User: The target is a nucleotidase with this sequence: MKIALDVDGVLADVILSWLNYSNSIRQEIKKHEITDWDFWKKFEINRYDFYTELSSCWKNWTSIPPTEENLTSITKNLSDIGQVDIVTARERSTDSFVKNWLKHYEISYDNYVSVIDGPMKADLDYDVFIDDSPLNALKFLQNKKKVILYSQPWNQHITEKNIHRISKLSEVIKKLN

The starting minibinder is: RYGWDYFYGRVRVPEEEFEEKKRELERYVEEARAKGKFAAYKAYRDPDGNYWLALRVSERVER

Structure prediction before any mutation:
């Protein structure tokens, strides 16, 4: 069994780091108000500026918190049931910061796979995708892959029966049985 | 302990830029190989007439 494990919004809570930056220069946004993937439109934030700022958060990777406690043991347990690769969409210049973050939190994985954009993930040869993106989740389902959606404010509208929602990464093992 | 780091990229390129961009990609692949990485590219035209450049880079890393 080959498992594709996302980073942003699944392991690393990078949106919290971005909010700290954004709220220092813009009107305050609470995490629960980010109810759509393309939320920057609602708050009159330029799309390019959002992604540039998000990438800059990764330059300061030591400040990015994990999404939950105990990711070391959780990812170790996940690696016992299959091959777990990190599969992430990002600008290539941020890969080194992500790898430093993964090492710091002792995340267990076999291969590190980056793609230039999120839709390319669906073309990769994995049995299971663990992701927070509503767009990626729907595309994985279209490609007849097992999809585990990590609950976030921006994906609550996804209600497809064959998309398995989790609120904690430890729940993945139950969804694979 | 060893694992792999992979990067995958694919971009559509205007016909008039295709040969220049292909040569840039070839140089990039040569440089990556000189640094001890596995690198390969594809340059092709799809059935709809679009020009594509694709890149794969990988390396074994100790974790």
């Amino acid at each position: 069994m080959k498992i594709a494990l996302d980073v942003d919004g699944v392991l690393a809570d990078v949106i919290l780091s971005w909010l700290n930056y954004s709220n220092s220069i813009r009107q305050e946004i609470k995490k629960h108000e980010i109810t759509d993937w393309d939320f920057w439109k609602k708050f009159e934030i330029n799309r390019y500026d959002f992604y540039t700022e998000l990438s800059s958060c990764w330059k300061n990777w030591t400040s990015i918190p994990p999404t939950e406690e105990n990711l070391t043991s959780i990812t170790k347990n996940l690696s016992d049931i299959g091959q777990v690769d990190i599969v992430t969409a990002r600008e290539r210049s941020t890969d080194s910061f992500v790898k430093n973050w993964l090492k710091h939190y002792e995340i267990s994985y076999d291969n590190y796979v980056s793609v230039i954009d999120g839709p390319m993930k669906a073309d990769l040869d994995y049995d299971v995708f663990i992701d927070d993106s509503p767009l990626n989740a729907l595309k994985f389902l279209q490609n007849k892959k097992k999809v585990i959606l990590y609950s976030q404010p921006w994906n609550q509208h996804i209600t497809e029966k064959n998309i398995h929602r989790i609120s904690k990464l430890s729940e993945v093992i139950k969804k694979l049985n | 302990r060893y694992g792999w780091d992979y990067f995958y990229g694919r971009v559509r390129v205007p016909e008039e830029e295709f040969e220049e961009k292909k040569r840039e990609l070839e140089r990039y692949v040569e440089e990556a190989r000189a640094k001890g990485k596995f690198a390969a590219y594809k340059a092709y035209r799809d059935p709809d007439g679009n020009y594509w450049l694709a890149l794969r880079v990988s390396e074994r890393v100790e974790r």

Where do they meet?

Advisor: All structures and binding outcomes here are computed, not measured. The binder's first strand pairs with a target strand, with Trp4, Tyr6 and Tyr8 making backbone hydrogen bonds to the target's Tyr112, Ser114 and Ile116. Binder Phe7, Tyr28 and Val57 gather around target Arg92. Binder Asp5 and Arg10 form salt bridges with target Lys99 and Asp123, respectively, and binder Arg63 meets the target loop at Tyr109 and Asp110. Throughout, residues numbered 90 or above are the target's, and the rest are the binder's.

User: Do F7Y and Y28E make this binder stickier to the target?

Advisor: Yes, it is predicted to be stickier. On the binder's helix, Glu28 replaces a hydrogen bond to Arg92 with a salt bridge. Tyr7 still rests against Arg92 and Ser114, though no longer Ile116. The new charge pair plausibly helps, but the substitutions come together, so neither can take the credit. This variant becomes the incumbent, the design that further substitutions build on.

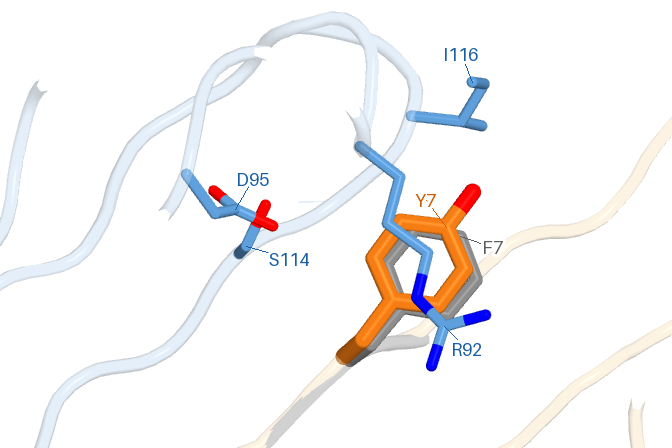
F7Y is shown with the old side chain in gray, the new in orange, and target Arg92, Asp95, Ser114 and Ile116 in blue. These views use one predicted model apiece and draw its polar contacts as dashes; the text goes by what most predictions agree on, which may be fewer bonds.

User: Is binding impaired by Y6F, Y7R and L55K?

Advisor: Yes, predicted binding is severely impaired. Tyr7 lies against Arg92 and Leu55, on the third strand, grazes it, so positive charges at both positions may be repelled. The variant has no reliable placement in which to check this.

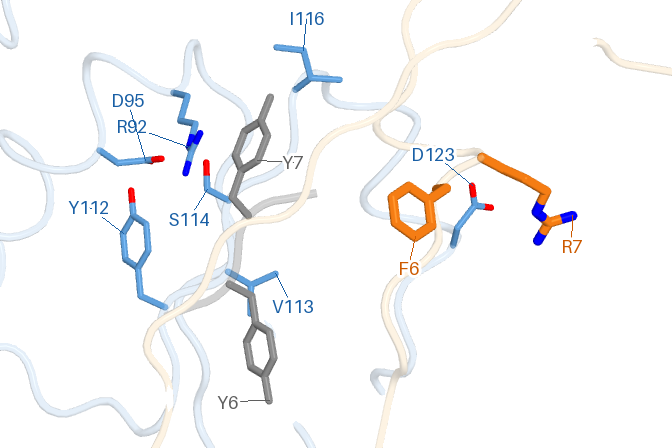
Y6F and Y7R are overlaid on the earlier pose, with target Arg92, Tyr112, Val113 and Ser114.

User: Do Y6L, E28H and R63A weaken binding?

Advisor: Yes, greatly, according to the prediction. They remove the acid that pairs with Arg92, the arginine that meets Tyr109, and the ring lying on Asn111 and Val113. The new contacts are uncertain, so these losses cannot be weighed separately.

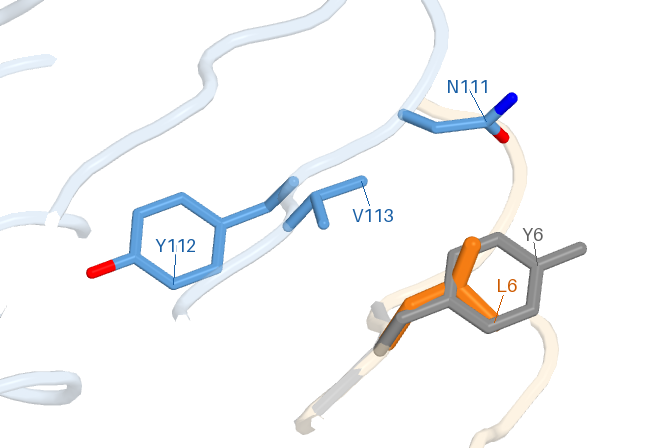
Y6L is shown with target Asn111, Tyr112 and Val113.

User: If G3N, W4Y and Y7E go into the binder, is the complex more or less stable?

Advisor: Far less stable, as modelled. In the incumbent, Gly3 brushes Asp110 and Asn111, Trp4 leans on Asn111, and Tyr7 on Arg92. A glutamate might seem suited to that arginine, but it gives up the ring's broad surface. No dependable arrangement emerges to show which change matters.

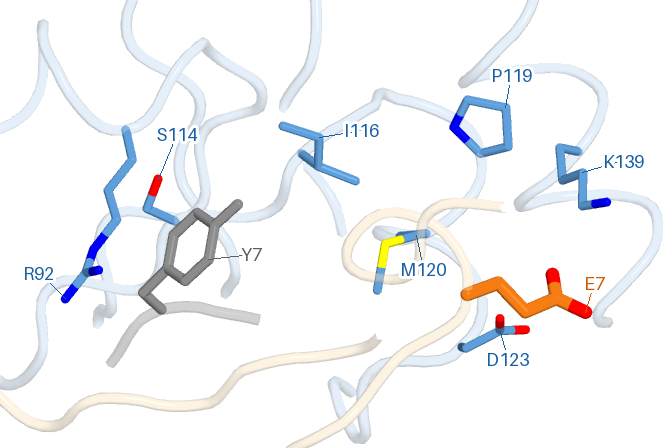
Y7E is overlaid on the earlier pose, with target Arg92, Ser114 and Ile116.

User: What would you expect Y8I and L55F to do to the strength of binding?

Advisor: Probably strengthen it, going by the prediction. Ile8 keeps the backbone bonds to Ser114 and Ile116 while trading contact with Val113, Val115 and Leu124 for Met120. Phe55 settles against Arg92 and Ile116, where leucine hardly reaches the target.

Elsewhere, Tyr7 gains contact with Asp95 and a hydrogen bond to Lys99, Arg10 regains its starting salt bridge with Asp123, and Asp5 stops packing against Lys99. A better fit around Ile116 and Met120 may contribute. Both substitutions enter the incumbent.

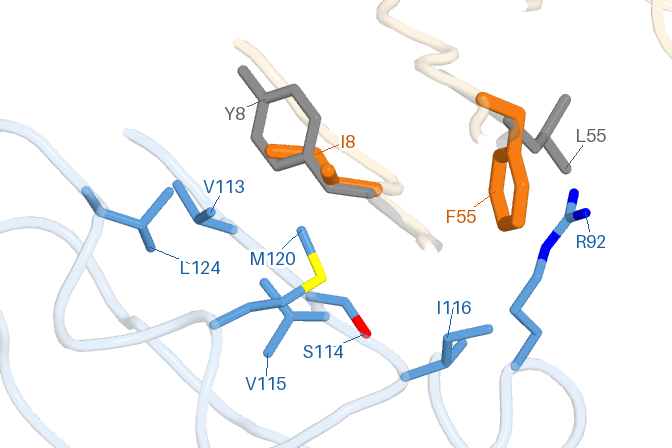
Y8I and L55F are shown with target Arg92, Val115, Ile116, Met120 and Leu124.

User: Do W4Q and Y6Q make the binder stickier?

Advisor: No, it is predicted to be less sticky. Gln4 keeps the hydrogen bond to Asn111 but loses backbone pairing with Tyr112. Gln6 retains its backbone bonds and Val113 contact but leaves Asn111. This end of the strand may fray, since glutamine generally favors strands less than aromatic residues do.

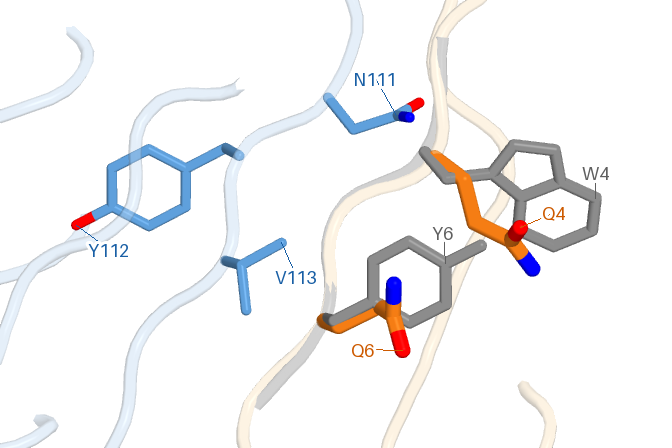
W4Q and Y6Q are shown with target Asn111, Tyr112 and Val113.

User: Is binding impaired by Y6T, I8M and F55L?

Advisor: Not at all; predicted binding is enhanced. Thr6 keeps the backbone pairing without tyrosine's packing on Asn111 and Val113. Met8 reaches Val115 and Leu124 in place of Met120, and Leu55 again only skims Arg92. Arg10 switches from Asp123 to Asp117, while Tyr7 lets go of Asp95 and Lys99.

Threonine's preference for strands and methionine's flexible, nonpolar reach may outweigh the lost contacts. All three substitutions are carried into the new incumbent.

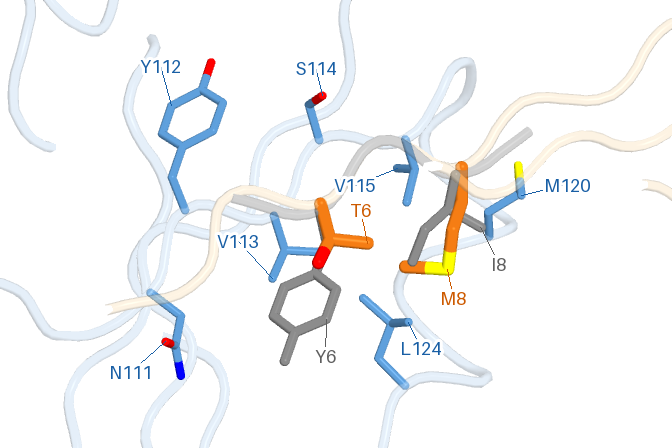
I8M and Y6T are shown with target Asn111, Val113, Val115, Met120 and Leu124.

User: Do D5N, Y7Q and E28D weaken binding?

Advisor: Yes, computed binding is much weaker. Asn5 loses the salt bridge to Lys99, and Arg10 comes away from Asp117 and Met120. Gln7 still touches Arg92 and adds a hydrogen bond to Asp95, while Asp28 keeps the bridge to Arg92. The lost charge pairs along the strand are a plausible cause.

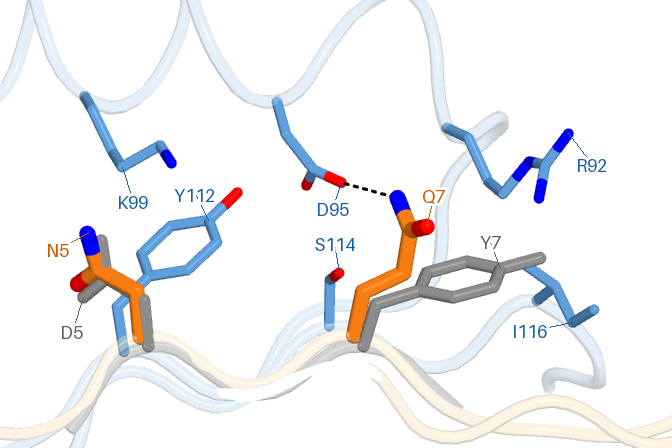
Y7Q and D5N are shown with target Arg92, Asp95, Lys99 and Tyr112.

User: With G3R, D5V and Y7E, is the complex more or less stable?

Advisor: It is predicted to be far less stable, with no trustworthy binding geometry. Valine cannot replace Asp5's salt bridge to Lys99, and glutamate removes the ring from Arg92. Any attraction between Arg3 and nearby Asp110 apparently fails to compensate.

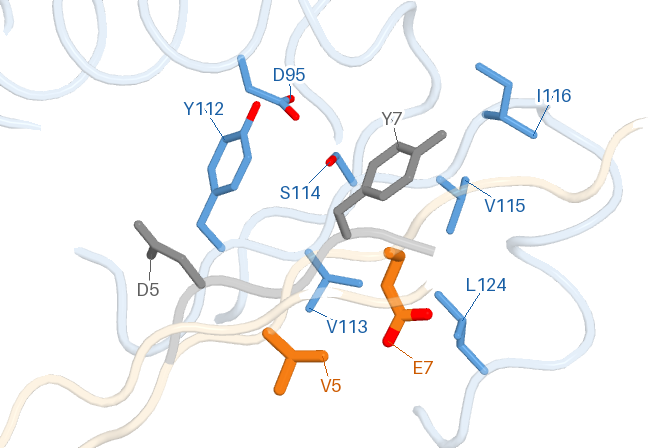
Y7E and D5V are overlaid on the earlier pose, with target Asp95, Tyr112 and Ser114.

User: What should Y7R and M8K do to binding strength, if anything?

Advisor: They are expected to weaken it sharply. The variant's contacts are unresolved, but lysine would bring a charge to Met8's nonpolar partners, Val115 and Leu124. Arginine would likewise put a positive charge where Tyr7 meets the positive Arg92.

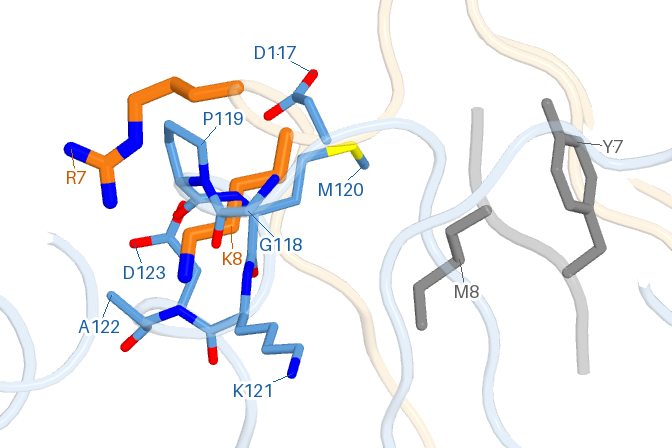
M8K and Y7R are overlaid on the earlier pose, with target Asp117 through Asp123.

User: Is the binder stickier with D5S and E28Q?

Advisor: No, less sticky in the prediction. Ser5 reduces the Lys99 salt bridge to a hydrogen bond, and Gln28 has no lasting hold on Arg92. Arg63 gains interactions with its target loop, including a salt bridge to Asp110, without making up the difference. This suggests that at least one of the two acids matters.

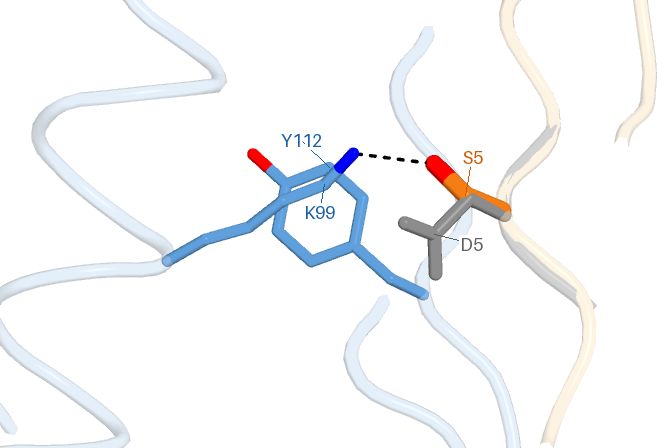
D5S is shown with target Lys99 and Tyr112.

User: Is binding impaired by G3H and V57K?

Advisor: Yes, modelled binding is heavily impaired, and the binder finds no convincing position. Gly3 only grazes Asp110 and Asn111, as Val57 does Arg92, so lost contacts explain little. Lysine may repel Arg92 or unsettle the third strand, and position 3 may have little room for a side chain.

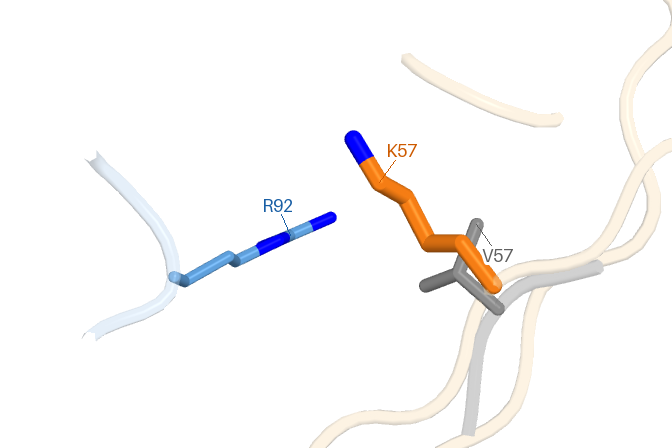
V57K is overlaid on the earlier pose, with target Arg92.

User: Do Y7R, M8F and E28D weaken binding?

Advisor: Yes, by a wide predicted margin, despite added contacts. Arg7 stays on Arg92, reaches Ile116, and hydrogen-bonds to Ser114 and the backbone of Arg90 and Val115. Phe8 adds Val113 to methionine's partners. However, the shorter Asp28 loses Arg92, and Arg10 loses Asp117. Those salt bridges may be worth more than the additions.

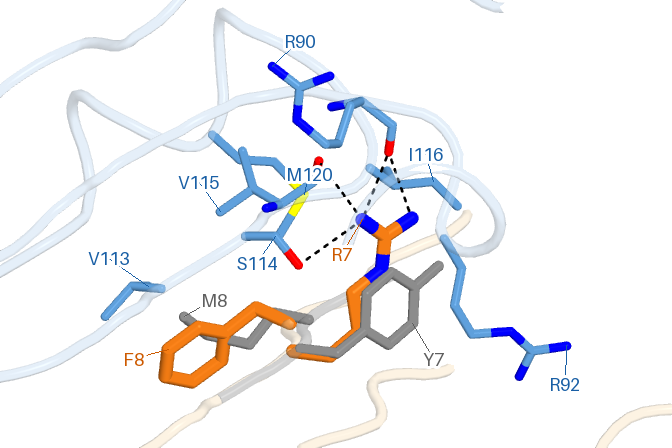
M8F and Y7R are shown with target Arg90, Arg92, Val113, Ser114 and Val115.

User: Would G3Y, T6M and Y7Q leave the complex more or less stable?

Advisor: Much less stable, the prediction says. They add bulk near Asp110 and Asn111, replace the threonine paired with Tyr112 and Ser114, and take the ring off Arg92. Without a credible structure for the variant, the cause stays open.

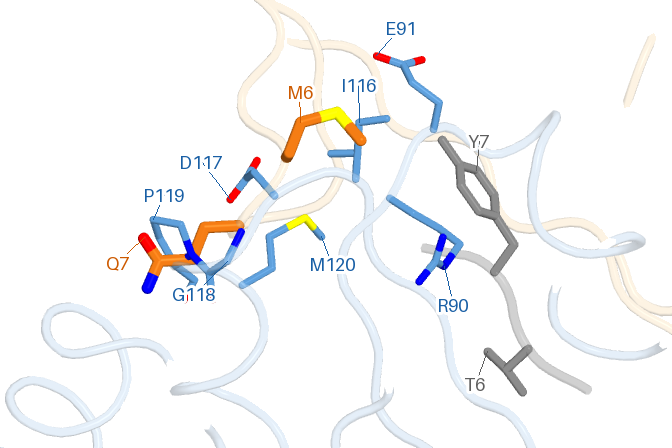
Y7Q and T6M are overlaid on the earlier pose, with target Arg90, Glu91 and Ile116 through Met120.

User: What do you expect from R10F and R63D?

Advisor: Much weaker predicted binding. Phe10 stays against Met120 but cannot form a salt bridge with Asp117. Asp63 loses hold of Tyr109 and the Asp110 backbone, although binder Arg1 takes over those contacts. Both replaced arginines sit near target aspartates, so losing their positive charge may be costly.

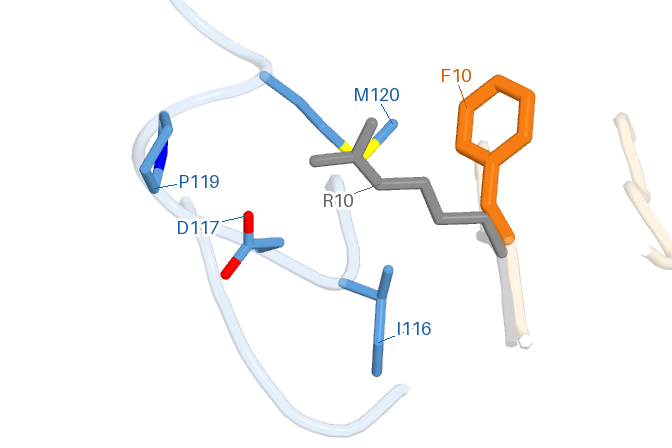
R10F is shown with target Ile116, Asp117, Pro119 and Met120.

User: Do Y7I and R63M make the binder stickier?

Advisor: No, it is computed to be far less sticky. Ile7 touches Asp95 as well as Arg92, while Met63 stays against Tyr109 without arginine's hydrogen bonds. The binder shifts, and Arg10 loses Asp117 and Met120. Nonpolar contact alone at these positions may not hold the alignment.

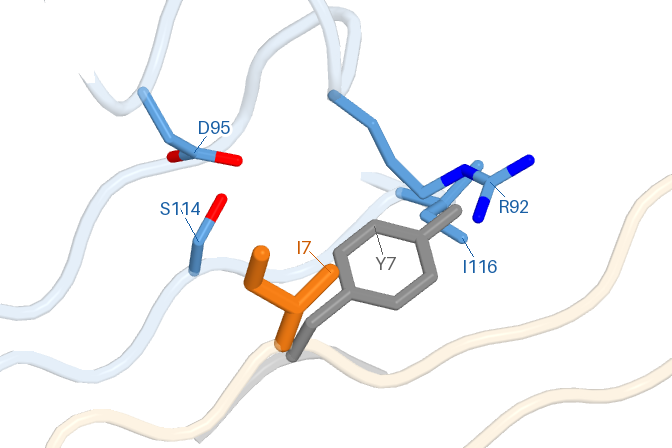
Y7I is shown with target Arg92, Asp95, Ser114 and Ile116.

User: Is binding impaired by T6W and R63A?

Advisor: Yes, the predicted impairment is large, and the binder's placement is uncertain. Alanine lacks Arg63's reach to Tyr109 and Asp110, while a bulky tryptophan might disturb Thr6's pairing with Tyr112 and Ser114. Either could be responsible.

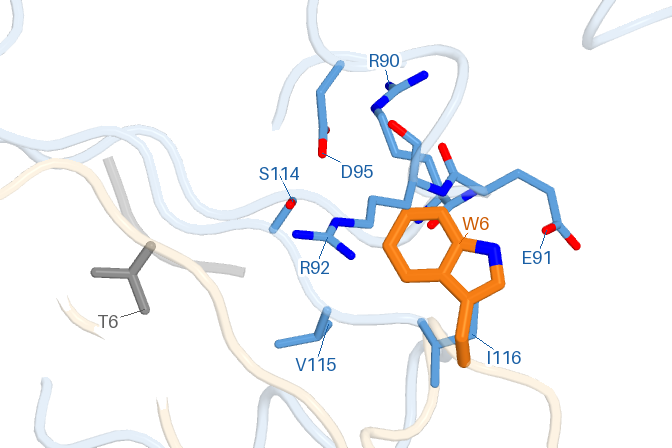
T6W is overlaid on the earlier pose, with target Arg92, Ser114, Val115 and Ile116.

User: Do Y7W, R10Y and R63A weaken binding?

Advisor: Yes, predicted binding falls steeply. Trp7 spreads beyond Arg92 onto Ser114 and Ile116, but Tyr10 keeps only Met120, losing the Asp117 salt bridge, and Ala63 leaves the target loop. The larger ring apparently cannot offset the missing arginines, and may carry its own cost.

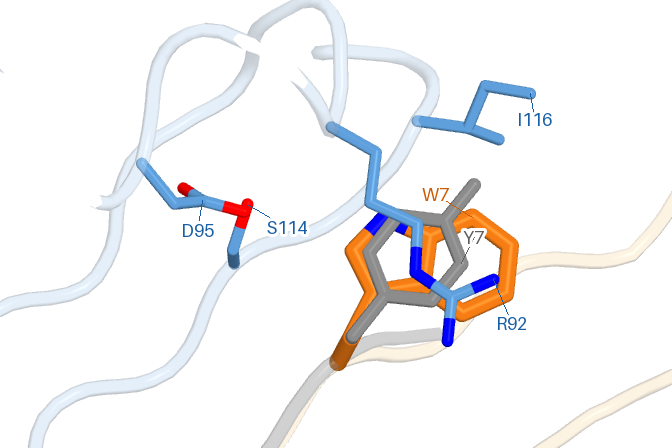
Y7W is shown with target Arg92, Asp95, Ser114 and Ile116.

User: Which design ranks best overall?

Advisor: The incumbent formed by Y6T, I8M and F55L, which is predicted to bind far better than the start. Its net substitutions are Y6T, F7Y, Y8M and Y28E, giving: RYGWDTYMGRVRVPEEEFEEKKRELEREVEEARAKGKFAAYKAYRDPDGNYWLALRVSERVER

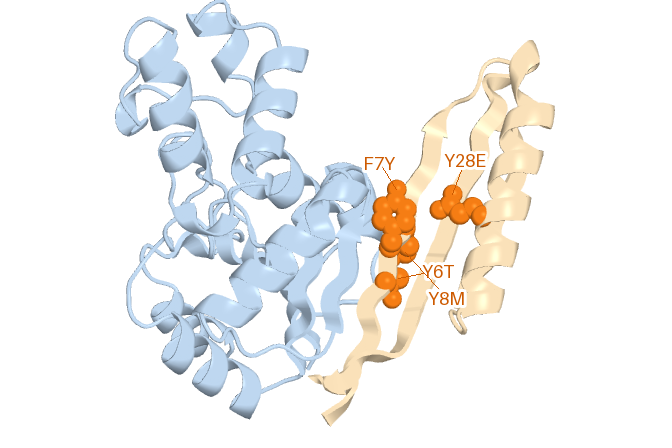
The whole final complex is shown with the target in pale blue, the binder in pale orange, and side chains that differ from the start as orange spheres.

User: What does this target want from a binder?

Advisor: The predictions favor a strand whose positions 4, 6 and 8 pair with the backbone of target Tyr112, Ser114 and Ile116. The preferred side chains are Trp4 against Asn111, a strand-friendly Thr6, an aromatic Tyr7 on Arg92, and a nonpolar Met8 against Val115 and Leu124.

Around that strand they favor complementary charges and hydrogen bonds: Asp5 for Lys99, Glu28 for Arg92, Arg10 for Asp117, and Arg63 for Tyr109 and the Asp110 backbone.

They disfavor variants that add positive charge near Arg92, put a charge at position 8, replace Tyr7, enlarge Gly3, or strip away those acids and arginines. Because every variant combines substitutions, these preferences for individual positions remain inferences.